Side-chain replacements in a minibinder against a germin-like protein

The target was a germin-like protein from lamiids.

Target sequence: MYGLNTLGVSLVRADFEPKGLIPLHTHPRATELITVLEGTIYAGFLLPAENIFKSRLFSKILKPGDVFVVPQGLVHFQYNVGRTNATILASFNSQNSGFVMIPNIIFASDPPILDDVLAKGFQLNKKVIQQLRKKFA

Starting binder, a 76-residue minibinder: GLEIELRVRRRGDRVEVEVRLEDDGDEYRAEAEVPPELAPPAQALLVALLLRRAGYDPFDFDYRREDDTVRVERRS

Nothing was measured in a laboratory; every structure and outcome here is a computed prediction.

The first variant carried L38->V, and predicted binding improved over the starting binder. In a binder loop, valine lay against target T31 and L33 just as leucine had, so a shorter hydrophobic side chain seemed sufficient. Elsewhere, binder A32 met target V67, while binder R52 came near target R13, an unfavorable pairing of positive charges. These shifts did not clearly explain the gain. The variant became the parent sequence, meaning the best design so far and the basis for further replacements.

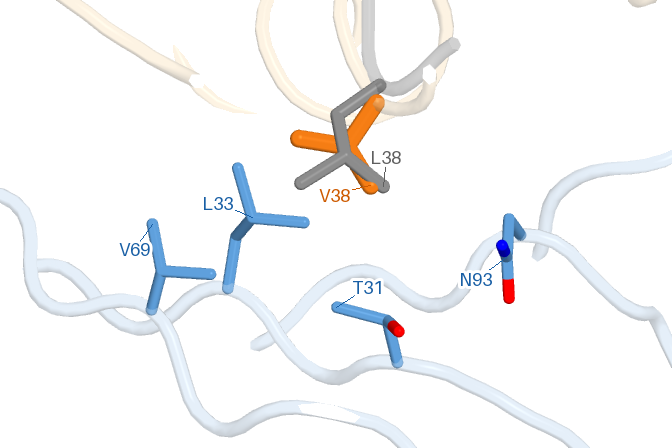
L38->V beside target T31, L33, V69 and N93, with the old side chain gray, the new one orange and target residues blue. Here and below, any dashes link polar atoms that lie close in one sampled model; the text follows the consensus of the predictions, so the two can differ.

Carrying P41->K/L46->N/R52->Y/F59->S, the binder was predicted to bind far more weakly than the parent sequence, and it could not be placed reliably on the target. In the parent's first helix, P41 had touched target V9, L33, F92 and N93, L46 had grazed V67, and R52 had rested on L37. Binder F59, in a loop, had covered target L11, V12, R13 and L89. Putting polar side chains at largely hydrophobic contacts plausibly hurt, but no single replacement could be blamed.

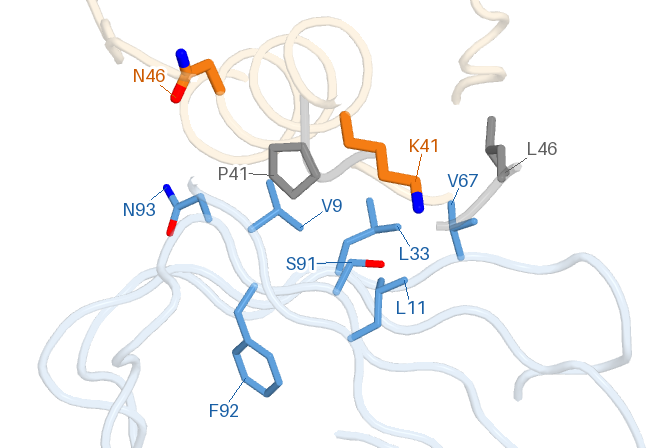
P41->K/L46->N with target V9, L11, L33, V67, S91, F92 and N93.

In the Y63->L variant, the modelled hold on the target was much weaker. Tyrosine, on the binder's fourth strand, had lain against target L11, whereas leucine only brushed target L4 and V9. Binder L45 also lost target I34 and A90, and binder A32 lost V67. Hydrophobicity alone was apparently insufficient, perhaps because leucine lacks the ring's reach and flat face.

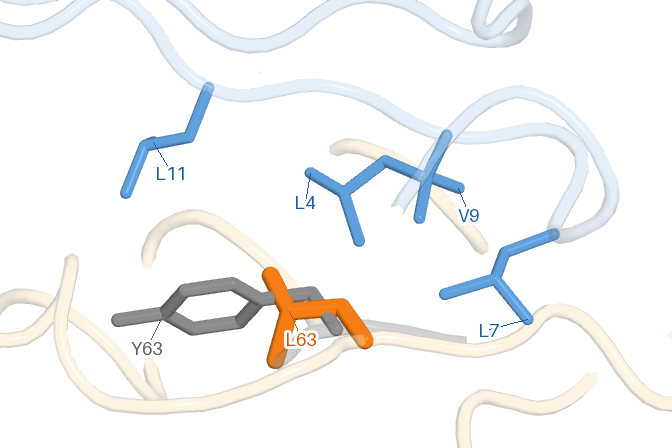
Y63->L with target L4, L7, V9 and L11.

R64->K left the binder a weaker one in the prediction. Arginine, on the same strand, had just reached target V9, and lysine made no lasting contact. The positive charge was preserved, so the length or shape of arginine may have mattered, although so faint a contact explained little.

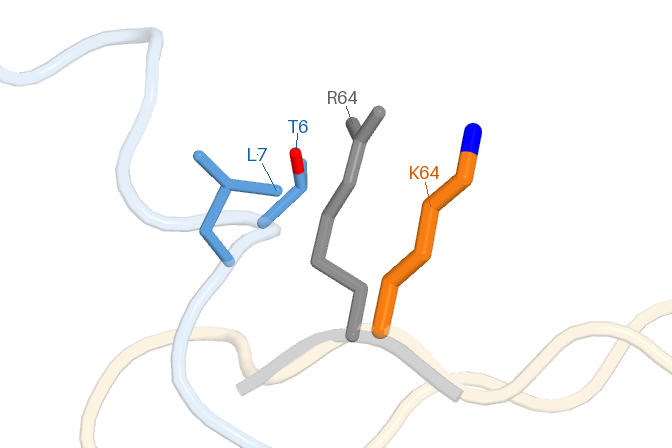
R64->K near target T6 and L7.

With V70->N, predicted binding fell sharply, and no dependable bound arrangement emerged. Valine, on the binder's fifth strand, had only skimmed target V9. Since valine favors strands and asparagine generally does not, the damage may have been to the binder's own fold.

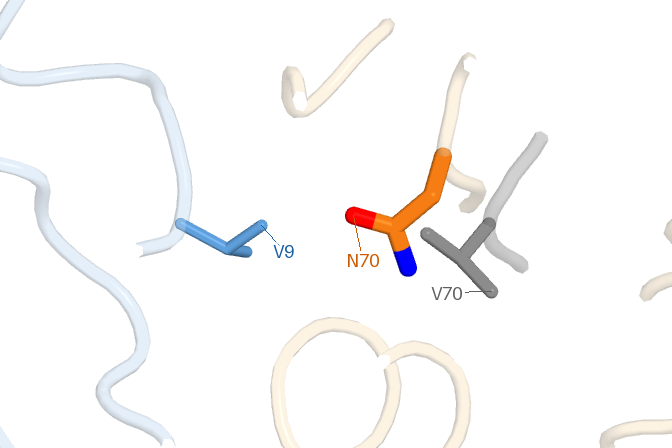
V70->N near target V9.

The P41->S variant looked like a better binder than the parent sequence in the model. Serine kept the backbone hydrogen bond to target S91 and the contact with N93, but gave up proline's contacts with target V9, L33 and F92. Touching more residues was thus no guarantee of a better result. A small, less constrained residue may have let this part of the helix settle more comfortably. This variant became the parent sequence, now holding V38 and S41.

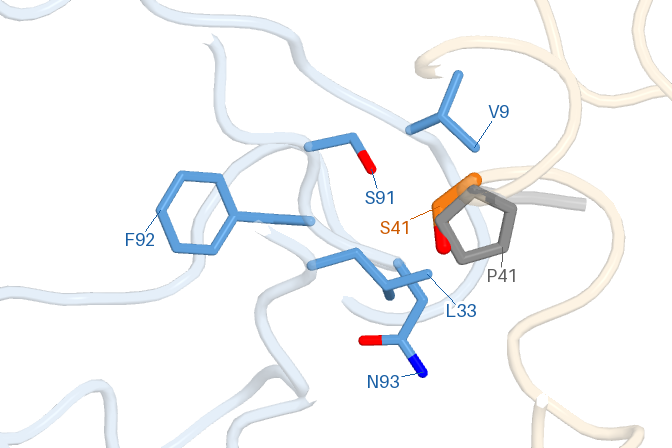
P41->S with target V9, L33, S91, F92 and N93.

For L49->I, the prediction was weakened binding relative to the new parent sequence. Both side chains, on the binder's first helix, rested against target T35. The differences lay elsewhere: binder E37 gained a backbone hydrogen bond to target N93, and binder S41 settled against S91 and F92, while binder A32, V38 and L45 lost target V67, N93 and I34, respectively. Isoleucine's different shape may have nudged the helix, but the contacts gave no clear cause.

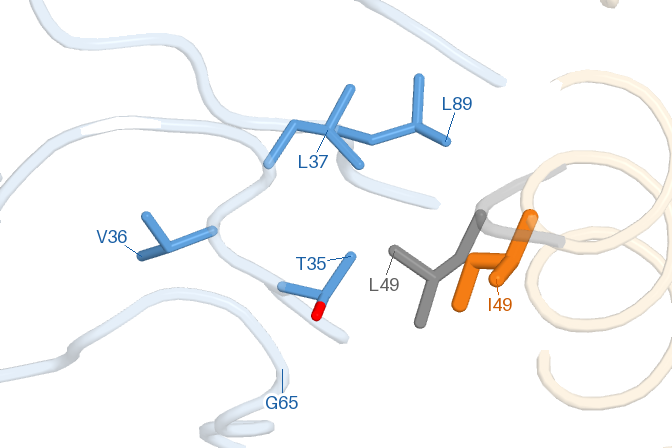
L49->I with target T35, V36, L37, G65 and L89.

Carrying P40->A, the binder was impaired in computed binding. Either residue at this helix position made only glancing contact with target V9. Binder E37 again bonded to target N93 and binder S41 met F92, while the contacts with target V67 and I34 disappeared. Nothing at position 40 itself accounted for the decline.

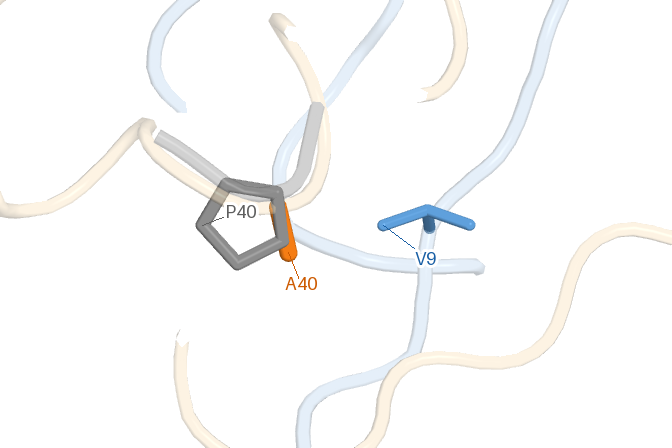
P40->A near target V9.

In the L49->V variant, the predicted hold on the target was essentially unchanged. Leucine's firm contact with target T35 gave way to light touches on T35, L37 and L89, and the contacts with target F92, V67 and I34 shifted as in the previous variant. Valine and isoleucine both branch close to the backbone, so branching alone could not explain why isoleucine had fared worse. The parent sequence kept its leucine.

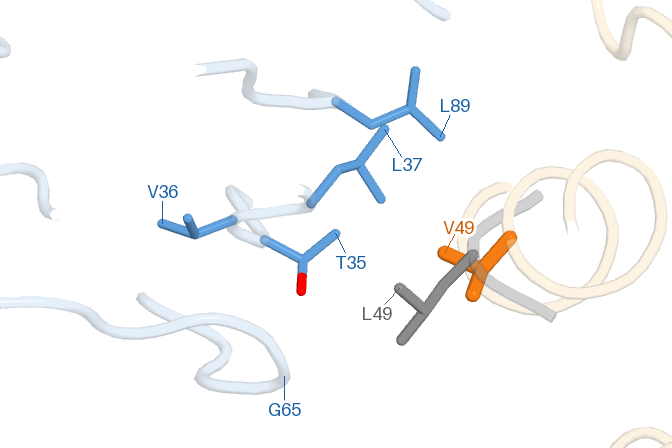
L49->V with target T35, V36, L37, G65 and L89.

S41->D/L49->V/F59->N/R64->Y left the binder far weaker by prediction, with no trustworthy placement on the target. Binder V49 had been tolerated alone, which cast suspicion on the others. Aspartate put a charge where serine had bonded to target S91, asparagine removed the ring covering target L11, V12, R13 and L89, and tyrosine replaced the arginine near target V9. Their separate effects could not be resolved.

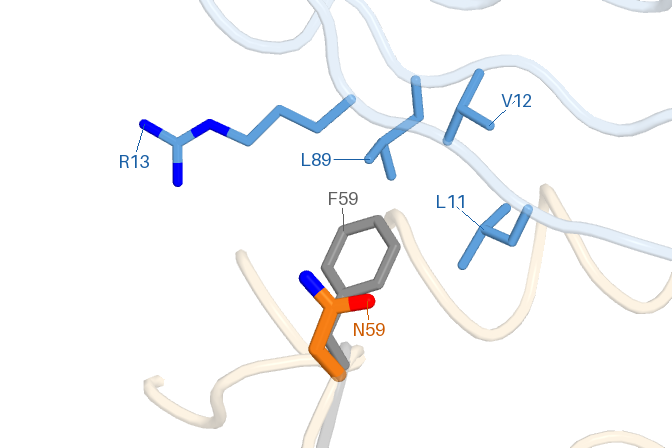
F59->N with target L11, V12, R13 and L89, the variant being overlaid on the earlier design's pose.

With P40->A/L49->V/R65->A/D67->G, predicted binding went up. Binder A40 had no persistent target contact, and V49 again lightly touched target T35, L37 and L89. On the binder's fourth strand, R65 had hydrogen-bonded to the backbone of target L7 and leaned on G8, whereas alanine only grazed L7, G8 and V9. Binder loop position 67 made no steady contact before or after. Binder P35 gained target V69 and binder E37 bonded to N93, while the contacts with target V67 and I34 were lost.

Alone, P40->A had hurt and L49->V had been neutral, so the gain presumably came from the other replacements or from the combination. Alanine might have eased crowding against the target loop, and glycine might have relaxed a binder turn, but neither was tested alone. All four were carried into the new parent sequence.

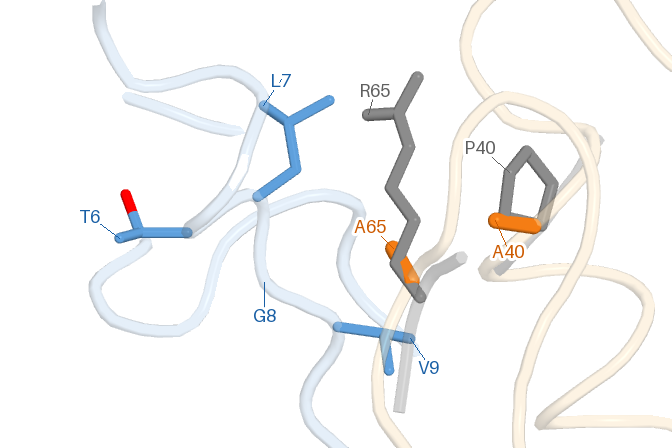
R65->A/P40->A near target T6, L7, G8 and V9.

The A44->N/L45->F/V49->I/F59->A variant looked like a far worse binder than the parent sequence, and the model found no convincing way to seat it. Binder A44 had sat lightly by target V9, and V49 by T35, L37 and L89. Binder L45 had nestled among target L33, T35, L89, A90 and S91, where phenylalanine may have been too bulky, while alanine at 59 removed the ring over target L11 and its neighbors. Both were plausible causes, though neither was isolated.

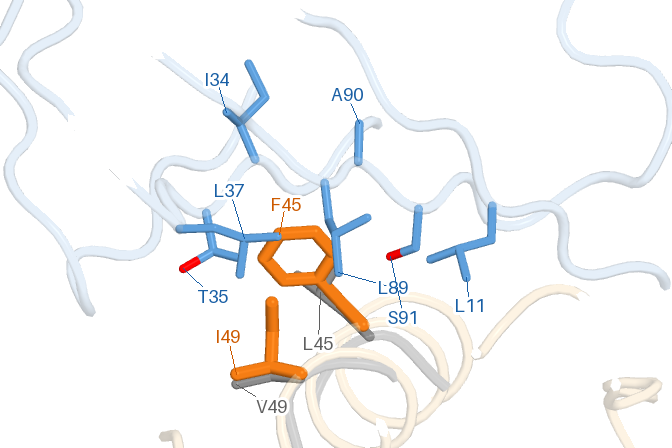
L45->F/V49->I with target L11, I34, T35, L37, L89, A90 and S91, the variant being overlaid on the earlier design's pose.

For A65->N, computed binding was greatly weakened. Asparagine pressed against target L7, G8 and V9, which alanine had merely grazed. The closer contact may have confined a polar amide without suitable partners, and asparagine is also a poor strand former. Size alone was an unlikely explanation, since earlier parent sequences had accommodated arginine here.

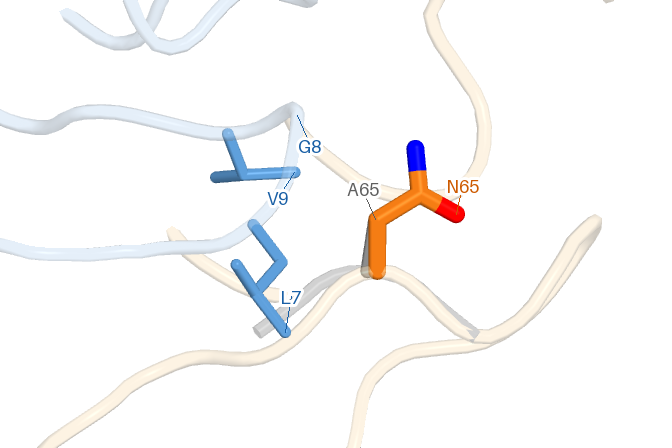
A65->N with target L7, G8 and V9.

Carrying Y63->R, the binder was expected to bind less well than the parent sequence. Arginine made only marginal contact with target V9 and L11. Its flexible, charged side chain was probably a poor substitute for a ring lying on the hydrophobic L11.

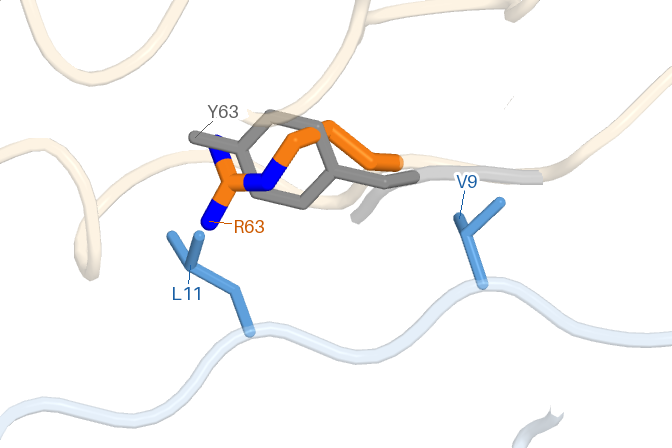
Y63->R with target V9 and L11.

In the Y63->F variant, the modelled hold on the target was weaker. Phenylalanine still lay against target L11, so the contacts did not explain the loss. The only chemical difference was tyrosine's hydroxyl, which apparently contributed something, although no hydrogen bond to the target was seen for it.

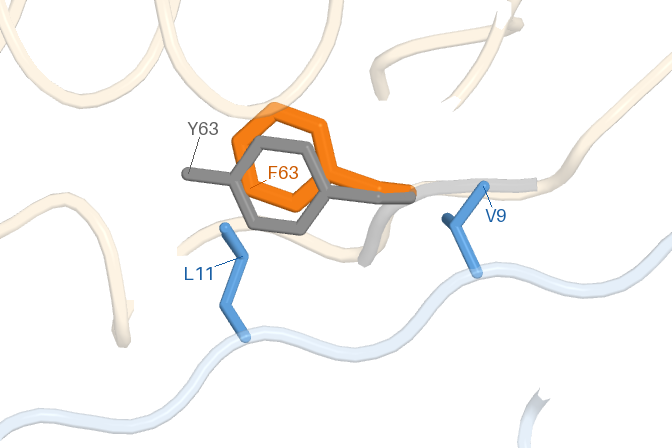
Y63->F with target V9 and L11.

S41->P/V49->L/Y63->F/A65->R left the binder much weaker in the prediction. Three of these replacements restored starting residues. Proline kept the backbone hydrogen bond to target S91 and spread onto L33 and F92, leucine rested on target T35, phenylalanine stayed on target L11, and arginine pressed against target L7, G8 and V9. Meanwhile binder P35, V38 and L45 lost target V69, N93 and A90, respectively. The result agreed with the earlier preferences for serine at 41 and tyrosine at 63, but the loss could not be apportioned.

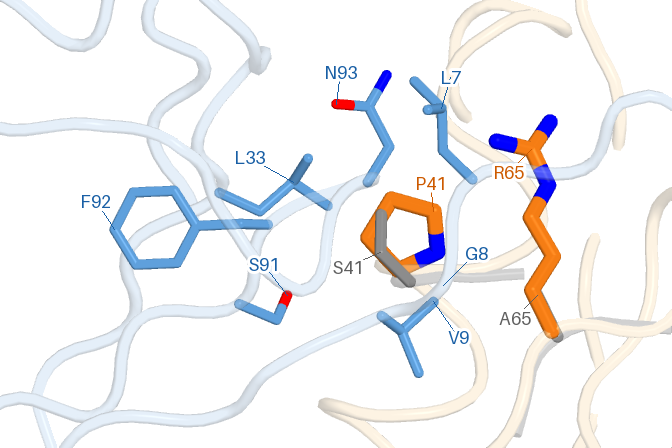
S41->P/A65->R with target L7, G8, V9, L33, S91, F92 and N93.

The best design overall therefore carried L38->V/P40->A/P41->S/L49->V/R65->A/D67->G. It was predicted to bind far better than the starting binder, and its interface was modelled with confidence.

Final binder sequence: GLEIELRVRRRGDRVEVEVRLEDDGDEYRAEAEVPPEVAASAQALLVAVLLRRAGYDPFDFDYRAEGDTVRVERRS

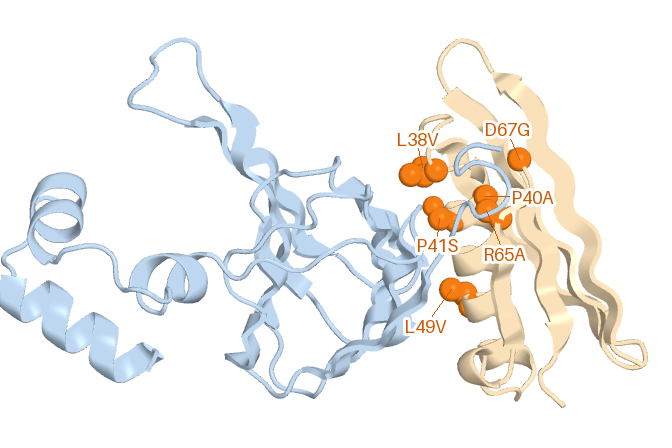
The whole final complex, with the target pale blue, the binder pale orange and the side chains that differ from the start as orange spheres.

For this target, the predictions favored hydrophobic cover of its strand surface. Binder L45 sat among target L33, T35, L89, A90 and S91, while binder F59, A48 and Y63 gathered around target L11, with F59 also reaching V12, R13 and L89. Tyrosine at 63 outperformed leucine, arginine and phenylalanine. The case for leucine at 45 and an aromatic ring at 59 was less direct, because they were only replaced alongside other residues, though always with a large predicted loss.

Near the target's loops, the predictions favored compact side chains: valine at binder 38 against target T31, L33 and N93, serine at 41 with its backbone bond to target S91, and alanine over asparagine at 65. Binder P35 on target V69 and the backbone bond from binder E37 to target N93 rounded out the interface. The predictions disfavored asparagine at binder strand positions 65 and 70, lysine in place of R64, and isoleucine at 49, where leucine or valine served. Even conservative replacements, and those at positions hardly touching the target, could lower predicted binding.